# A minibinder against a DUF6924 domain-containing protein

The surface this binder covers is part helix and part loop, with aromatic and other nonpolar side chains lying among several asparagines. It belongs to a DUF6924 domain-containing protein from Streptomycetaceae. The binder, a helical miniprotein of 64 residues, meets it mainly through helix 3.

Target sequence: MKNLPDTDETLLIRTDHSDEAAWQALLTAVTTPNTNGFLANIHVVDDVAYSDLTTEQAVSVARARGDLLIVADTTALTGPEMPLLAVLPFHEDEDDDYDEDEDEDDETKQEHGELRVIAAELWSIENNISLANMDWEDFVNAADEGVFRGF

Starting binder sequence: GKMTEEEADELIALYQKGDIEGVQKLIKKHYPDEKEAKRYYSIFLLAMAAPDYKEIVYKFFVEN

In silico complex, binder last:
């Protein structure tokens, strides 16, 4: 139950500590600028305390931070192209014009987005979401069977 | 297709004035394919966040 870093950078949390070589390959991929010099602005959390963090728990972390969260889980470490899990909480500020309706039924439907993003394209989703340049739907619509491989 | 320097300068000016619809229209004029337009729009927005944005915009939109 360690506290996460207090940073404005997008967190990348490692949740599978069983294969160090796979982790180093993924880490290299996400920390090396592409040929055009673009690079995801991430803070890496490599701590066994987060082993086996579930997607539900990752969603809770993203919602508590109000920010995009990247998860390097077993799928990312073992899958082709290292498909990281991106989780974006959808803010309720746009729904919160009227305080009297405090029913919680809205929060169980479309309260966050989940998308797989190959390591080579992490810069694209991370930079553009963090800068509020593009909408989550731009990446979802460009994904192929739930995996964003670039525009 | 690629822009002239004058067209790239117009693209930058539109962004700096907050005319995002104008930016998207100008890019789509040069890259009518929807996915390609989105790619160049993404690159443009990232370029404008950098201190050397003009060099980056020229590299991607004027040069090959």
């Amino acid at each position: 139950m360690k506290n996460l870093p207090d940073t404005d950078e997008t967190l990348l949390i490692r949740t599978d500590h069983s294969d160090e070589a796979a982790w180093q390959a993924l880490l290299t991929a996400v920390t090396t600028p592409n040929t055009n010099g673009f690079l995801a602005n991430i803070h890496v959390v490599d701590d066994v305390a987060y082993s086996d963090l579930t997607t539900e728990q990752a969603v809770s972390v993203a919602r508590a931070r109000g920010d995009l969260l990247i998860v390097a889980d077993t799928t990312a470490l073992t899958g082709p192209e290292m498909p990281l899990l991106a989780v974006l909480p959808f803010h309720e500020d746009e729904d919160d014009d009227y305080d009297e309706d405090e029913d919680e039924d809205d929060e169980t439907k479309q309260e966050h987005g989940e998308l797989r993003v190959i390591a080579a394209e992490l810069w694209s989703i991370e930079n553009n979401i963090s800068l509020a340049n593009m909408d989550w739907e731009d990446f979802v619509n460009a994904a192929d069977e739930g995996v964003f491989r670039g525009f | 297709g690629k822009m002239t320097e004058e067209e790239a300068d117009e693209l930058i000016a539109l962004y700096q004035k907050g005319d995002i619809e104008g930016v998207q229209k100008l890019i789509k004029k040069h890259y009518p394919d929807e996915k390609e337009a989105k790619r160049y729009y993404s690159i443009f927005l990232l370029a404008m966040a950098a201190p050397d944005y003009k060099e980056i915009v020229y590299k991607f939109f004027v040069e090959n």

All structures here are computed, as is every verdict on whether binding grows, fades or holds, and nothing is measured. Mutations are always in the binder. Each variant is built on and compared with the reference, the best design up to that point, which at first is the starting binder.

## Helix 3 and the target's loops

Binder Leu45, in helix 3, rests against target Asn133. Is the p.Leu45Tyr version a better binder than the reference?

Prediction: No, it is expected to be a poorer binder. No reliable bound arrangement emerges, so the tyrosine's contacts are unknown. Its rigid ring may fit badly where a branched aliphatic side chain sits.

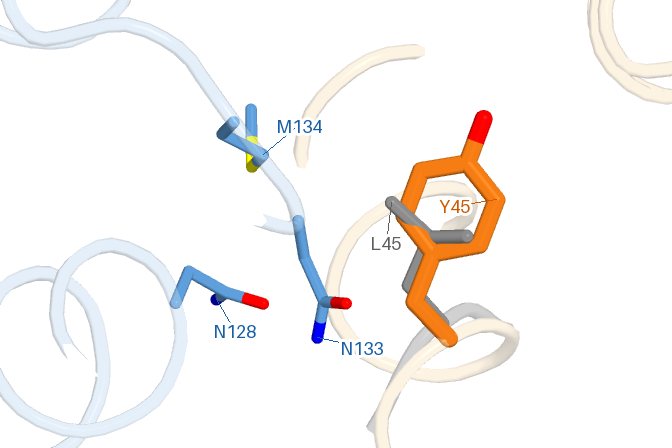
The p.Leu45Tyr site, with the old side chain in gray, the new one in orange, and target Asn128, Asn133 and Met134 in blue. In every panel, a dashed line is a polar contact in that particular model; the text counts only contacts that most of the models share.

In helix 3, binder Lys35 and Ser42 both touch target Phe151, and the serine also meets target Met134 and hydrogen-bonds to Asn128. With p.Lys35Phe and p.Ser42Leu, does the binder become less sticky?

Prediction: Yes, far less sticky in the model, and it cannot be placed with confidence. Leucine may crowd a space suited to serine, though the two mutations are not separated.

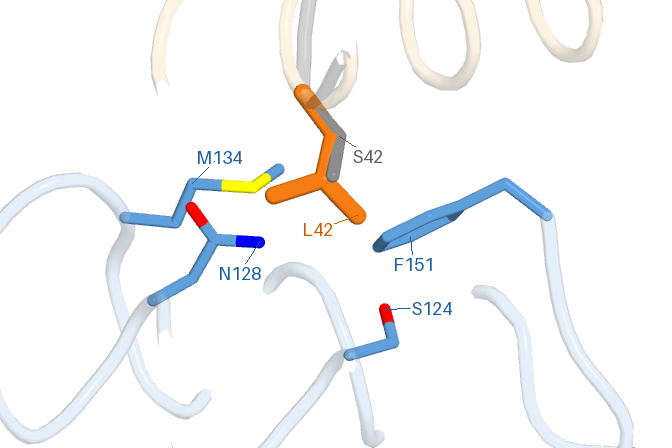
The p.Ser42Leu mutation laid onto the reference pose, near target Ser124, Asn128, Met134 and Phe151.

Binder Lys38, a turn from Ser42, also lies against target Met134 and Phe151, and forms a salt bridge with target Asp138. Would p.Lys38Tyr together with p.Ser42Leu hurt binding?

Prediction: Yes, the pair is predicted to hurt badly, again leaving no dependable complex. Leu42 is common to both large losses, which casts suspicion on it without proving the case.

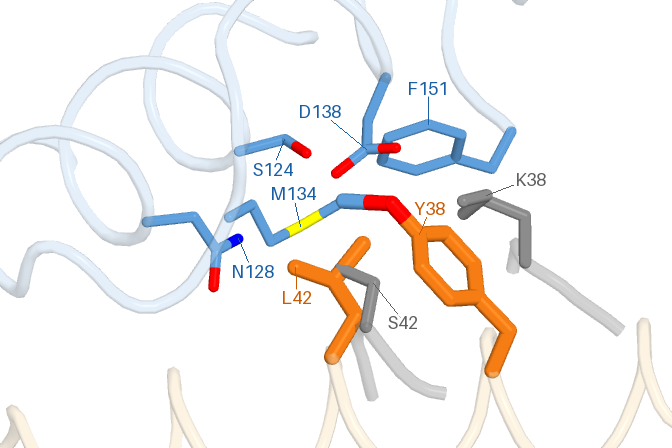
The p.Lys38Tyr and p.Ser42Leu sites with target Asn128, Met134, Asp138 and Phe151.

Binder Leu46, in helix 3, nestles among target Phe38, Trp123, Asn127 and Asn128, while binder His30, in helix 2, makes no lasting contact. Do p.His30Phe and p.Leu46Val make a better binder?

Prediction: No, the two designs are computed to be on par, so the reference stands. The shorter Val46 keeps all of leucine's partners except target Asn128, and binder Phe30 stays off the interface. Valine appears large enough for this site.

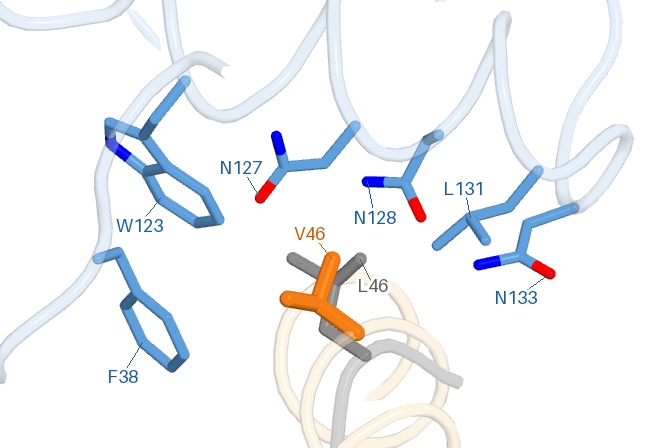
The p.Leu46Val site among target Phe38, Trp123, Asn127 and Asn128.

Binder Lys35 and Lys38 share target Phe151, with Lys38 also reaching target Met134 and Asp138. Does the binder lose stickiness with p.Lys35Tyr and p.Lys38Asn?

Prediction: Yes, a large loss is expected, and no trustworthy pose is available. Short, polar asparagine may fail to replace the lysine's hydrocarbon stem against the nonpolar target residues, but the tyrosine could contribute too.

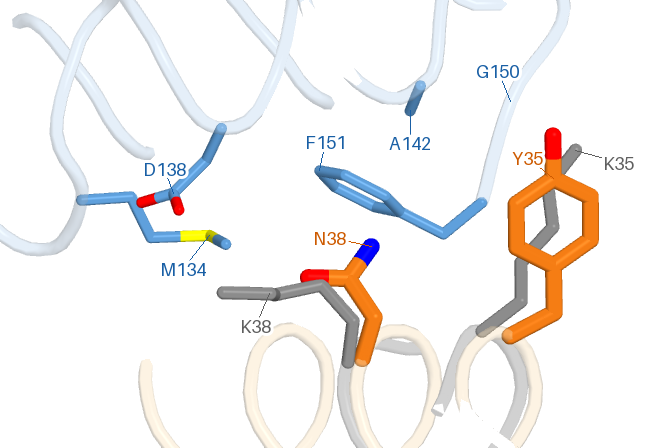
The p.Lys35Tyr and p.Lys38Asn mutations laid onto the reference pose, near target Met134, Asp138, Ala142 and Phe151.

Binder Ala13, in helix 1, has no regular partner on the target, whereas Leu45 touches target Asn133. Would p.Ala13Ser with p.Leu45Phe weaken the interaction?

Prediction: Yes, it is predicted to weaken, and the binder's placement becomes uncertain. Taken with the tyrosine result, this suggests that position 45 accommodates rings poorly, although an effect of Ser13 cannot be excluded.

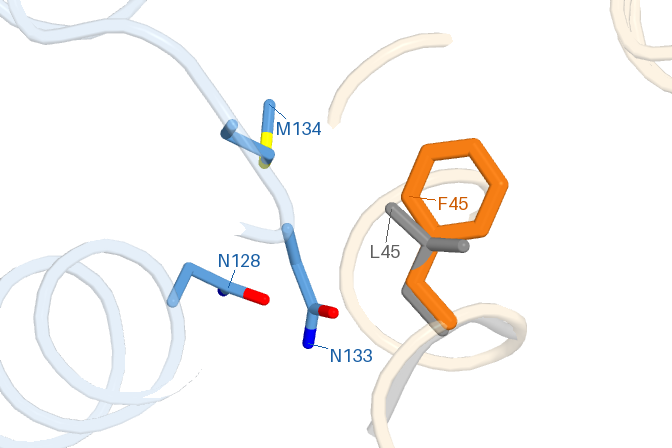
The p.Leu45Phe site beside target Asn128, Asn133 and Met134.

## Around target Phe38 and Phe151

Binder Ala50, in the loop after helix 3, makes no steady contact, while Leu46 meets target Phe38, Trp123, Asn127 and Asn128. Is the version with p.Leu46Val and p.Ala50Arg better than the reference?

Prediction: Yes, it is modelled as the better binder and becomes the reference. Val46 gives up only target Asn128. Arg50 lies against target Phe38 and hydrogen-bonds to the backbone of target Gly37, and binder Ile56 now reaches the same phenylalanine. Fuller enclosure of that ring may explain the gain, which cannot be assigned to either mutation alone.

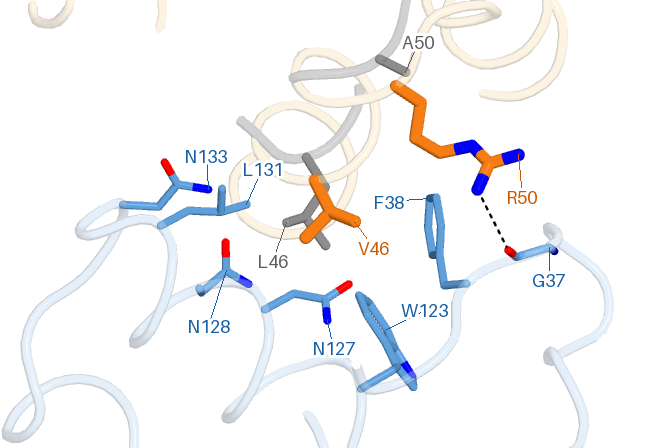
The p.Leu46Val and p.Ala50Arg sites with target Gly37, Phe38, Trp123 and Asn127.

Binder Lys38 contacts target Met134, Asp138 and Phe151, and binder Arg50 contacts target Gly37 and Phe38. With p.Lys38Leu and p.Arg50Met, is the binder less sticky?

Prediction: No, it should be about equally sticky, and neither mutation is kept. Leu38 touches only target Phe151, and Met50 only target Phe38. Nonpolar packing may make up for the missing salt bridge and hydrogen bond, or opposing effects may cancel.

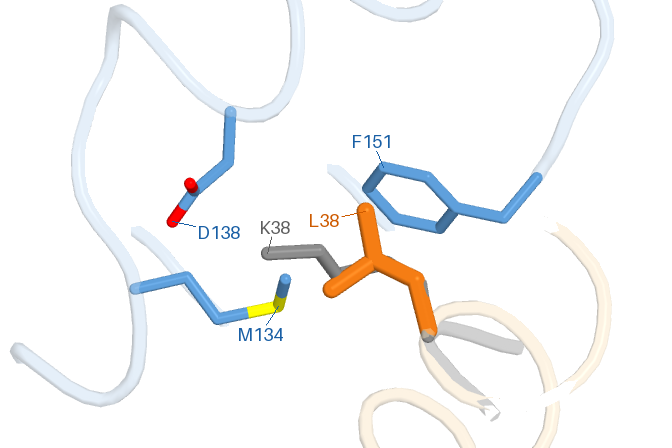
The p.Lys38Leu site with target Met134, Asp138 and Phe151.

Binder Lys35 leans on target Phe151. Would p.Lys35Trp hurt how the binder sticks?

Prediction: No, the model shows no real effect, and lysine stays. The tryptophan leaves target Phe151 for Asn141 and Ala142, apparently trading one contact patch for another of similar worth.

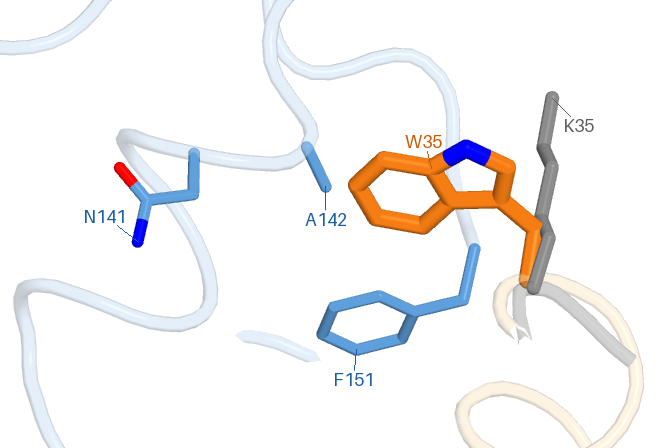
The p.Lys35Trp site with target Asn141, Ala142 and Phe151.

Binder Glu5, in helix 1, has no stable target contact, and Ile56, in helix 4, adjoins target Phe38. Do p.Glu5Lys and p.Ile56Arg improve on the reference?

Prediction: No, predicted binding is far poorer, with no convincing complex. A charge at position 56 may disrupt nonpolar packing around target Phe38, though the charge reversal in helix 1 could also matter.

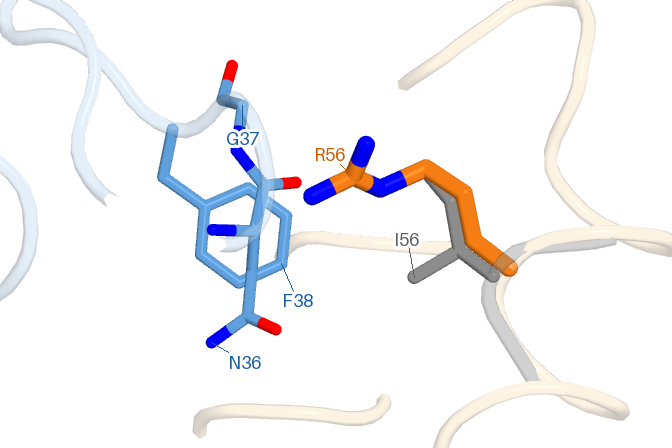
The p.Ile56Arg mutation laid onto the reference pose, near target Asn36, Gly37 and Phe38.

Binder Lys38 still pairs with target Asp138 and lies along Met134 and Phe151. With p.Lys38Leu alone, does the binder become less sticky?

Prediction: No, it is computed to be stickier, and Leu38 joins the reference. The salt bridge goes, but both nonpolar partners remain, suggesting that this spot rewards hydrophobic packing more than charge pairing. The earlier tie may mean that Met50 offset this benefit.

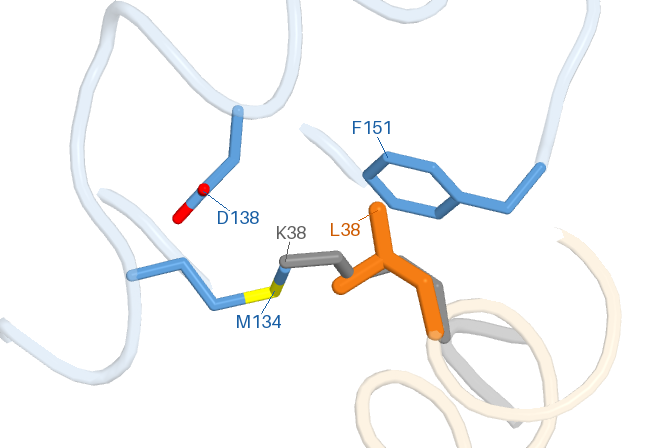
The p.Lys38Leu mutation beside target Met134, Asp138 and Phe151.

## Helix 3 from target Leu131 to Met134

Binder Ala49, at the end of helix 3, sits against target Leu131. Would p.Ala49His harm binding?

Prediction: No, little change is expected, and the reference keeps alanine. Histidine touches the same target leucine, so there seems to be room for a ring, with no evident advantage here.

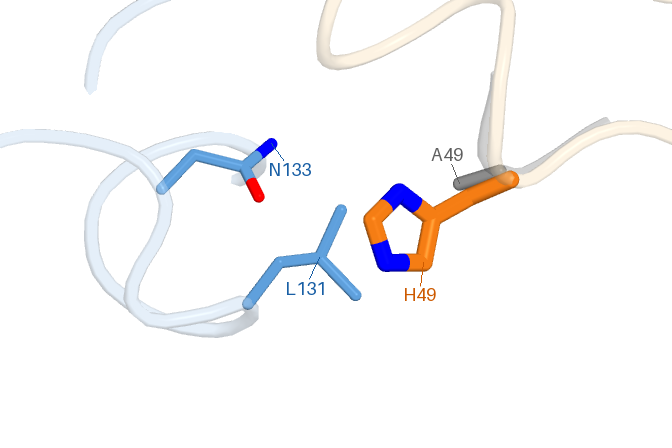
The p.Ala49His site with target Leu131 and Asn133.

Next to that contact with target Leu131, binder Arg50 engages target Gly37 and Phe38. Is a version carrying p.Ala49Ser and p.Arg50Met the better binder?

Prediction: No, it is predicted to be on par and is not carried forward. Ser49 only grazes target Leu131, Met50 keeps target Phe38 without the hydrogen bond, and binder Leu38 loses target Met134. None of the lost contacts appears essential in this setting.

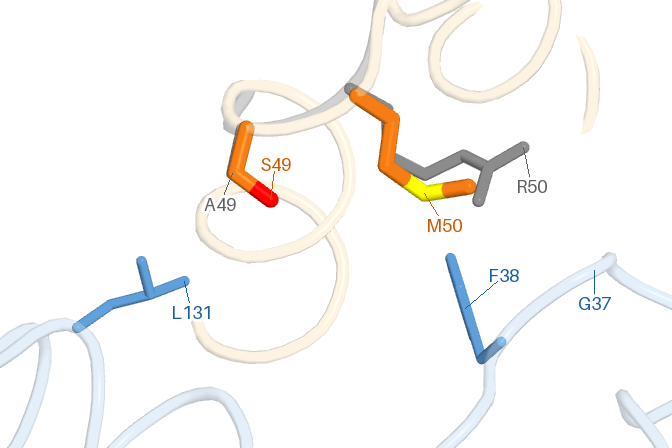
The p.Ala49Ser and p.Arg50Met sites with target Gly37, Phe38 and Leu131.

In helix 3, binder Tyr41 just brushes target Asn133. Its neighbour Ser42 rests on target Met134 and Phe151, by now without its original hydrogen bond. Do p.Tyr41Ala and p.Ser42Gly make the binder less sticky?

Prediction: Yes, modelled stickiness falls sharply. Ala41 has no steady partner, and Gly42 loses target Phe151 and only skims Asn128 and Met134. Glycine may leave a gap and loosen the helix, though removing the tyrosine could share the blame.

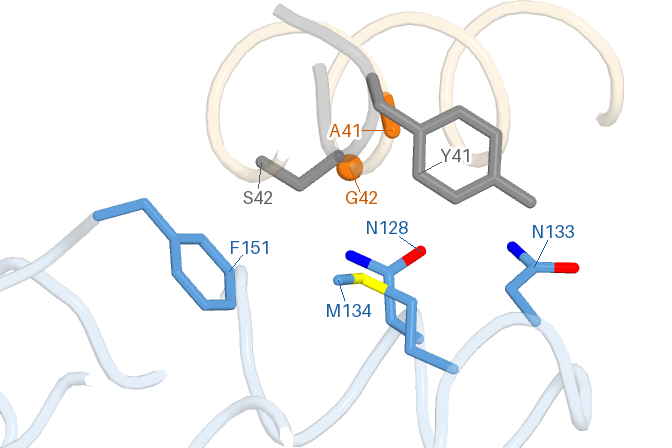
The p.Tyr41Ala and p.Ser42Gly sites with target Asn128, Asn133, Met134 and Phe151.

## Helices 3 and 4 among the target's asparagines

Binder Phe60, in helix 4, touches target Asn36 and Phe38 in the starting design, but has only a glancing contact with Asn36 in the reference. Would p.Phe60His hurt?

Prediction: No, it should make no real difference, and the reference is unchanged. His60 presses against target Asn36 and hydrogen-bonds to it, while binder Leu38 and Ser42 both lose target Met134. The changes may balance, or the new bond may be worth little more than one to water.

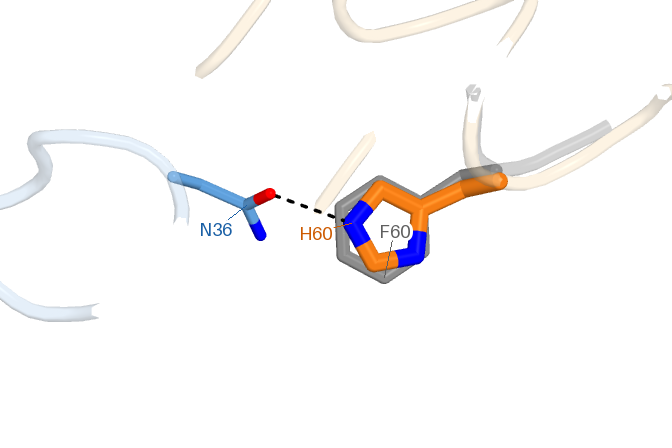
The p.Phe60His site beside target Asn36.

Binder Val46 fits against target Phe38, Trp123 and Asn127. Does p.Val46Leu, which restores the starting residue, give a better binder?

Prediction: No, it gives a far poorer one in the model. Leucine adds target Asn128, and binder Ser42 regains its hydrogen bond to that residue. However, binder Leu38, Ile43 and Ala49 lose target Met134, Phe38 and Leu131, respectively. The longer side chain may prop the helix away from these partners. Since leucine and valine tie in the earlier variant with p.His30Phe, the preference seems to depend on the surrounding residues.

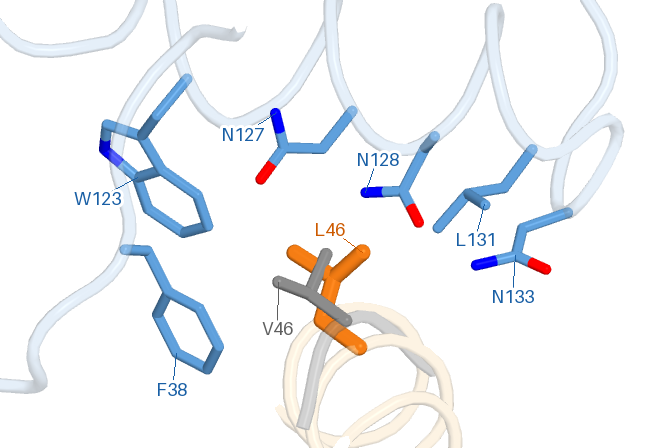
The p.Val46Leu site among target Phe38, Trp123, Asn127 and Asn128.

Binder Leu45 continues to lie against target Asn133. With p.Leu45His, does the binder stick less well?

Prediction: Yes, it is expected to stick far less well. His45 still meets target Asn133, and binder Ser42 gains hydrogen bonds to target Ser124 and Asn128, but binder Leu38 and Ala49 part from target Met134 and Leu131. The polar ring may shift the helix into a less favorable seat.

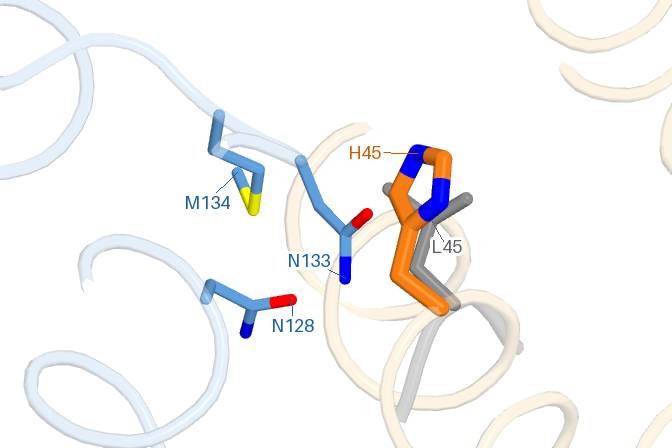
The p.Leu45His site with target Asn128, Asn133 and Met134.

In helix 3, binder Ile43 touches target Phe38, and binder Leu45 touches target Asn133. Would p.Ile43Tyr with p.Leu45Asn damage binding?

Prediction: Yes, the predicted damage is large. Tyr43 reaches target Trp123 as well as Phe38, Asn45 keeps target Asn133, and binder Ser42 bonds to target Ser124 and Asn128, while binder Leu38 loses target Met134. These contacts do not readily explain the drop. Losing leucine at position 45 would fit the other results there, but Tyr43 may also be responsible.

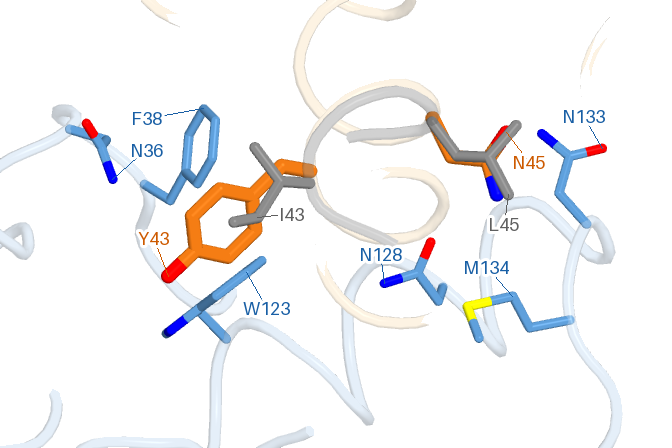
The p.Ile43Tyr and p.Leu45Asn sites with target Phe38, Trp123, Asn128 and Asn133.

Binder Ala49 contacts target Leu131, and binder Phe60 scarcely reaches target Asn36. Is the version with p.Ala49His and p.Phe60Leu a better binder than the reference?

Prediction: Yes, it is computed to be far better and becomes the reference. His49 stays on target Leu131, while Leu60 makes no lasting target contact. Binder Leu45 gains a hydrogen bond from its backbone to target Asn133 and picks up target Met134, which binder Leu38 releases. Because His49 alone changes little, Leu60 appears to matter, by itself or in partnership with it, perhaps by letting helix 3 settle differently.

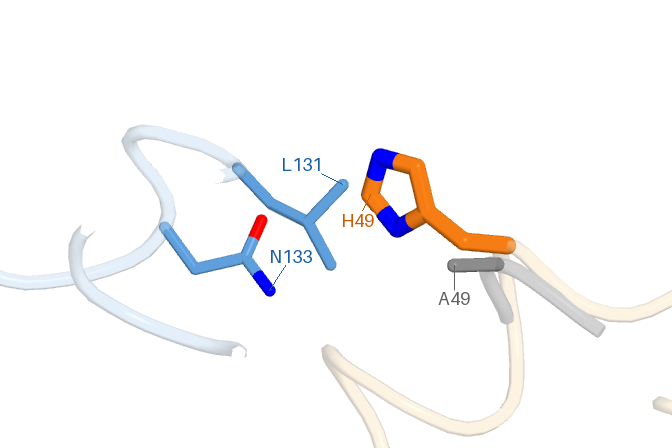
The p.Ala49His mutation beside target Leu131 and Asn133.

## The whole interface

The best design overall carries p.Lys38Leu, p.Leu46Val, p.Ala49His, p.Ala50Arg and p.Phe60Leu. It is predicted to bind far better than the starting design, and its interface is modelled with confidence.

Final binder sequence: GKMTEEEADELIALYQKGDIEGVQKLIKKHYPDEKEALRYYSIFLVAMHRPDYKEIVYKLFVEN

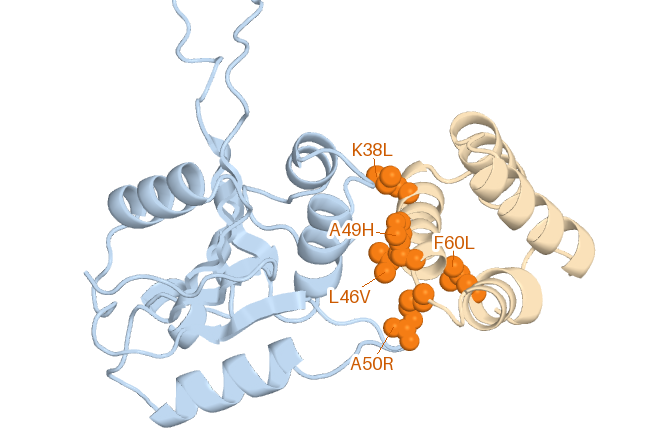
The whole final complex, with the target in pale blue, the binder in pale orange and the side chains that differ from the start as orange spheres.

The predictions favor a helix 3 that joins two largely nonpolar patches. At one, binder Lys35, Leu38, Arg39 and Ser42 gather around target Phe151. Leucine is preferred to lysine at position 38, small serine suits position 42, and position 35 also accepts tryptophan. At the other, binder Ile43, Val46, Arg50 and Ile56 surround target Phe38, with compact valine also meeting target Trp123 and Asn127. Branched nonpolar residues suit this patch, along with a long side chain at position 50, where arginine may have an edge over methionine.

Between the patches, the predictions favor leucine at binder position 45, against target Asn133 and Met134. Position 49 is permissive, and its histidine does best alongside leucine at position 60.

The clearest changes to avoid are tyrosine or histidine at position 45 and, once Leu38 and Arg50 are present, leucine at position 46. Leucine or glycine at 42, asparagine at 38, phenylalanine or asparagine at 45 and arginine at 56 also look risky, though they appear only in paired mutations. Extra hydrogen bonds from binder Ser42 accompany several large predicted losses, so well-fitted packing is the better guide on this surface.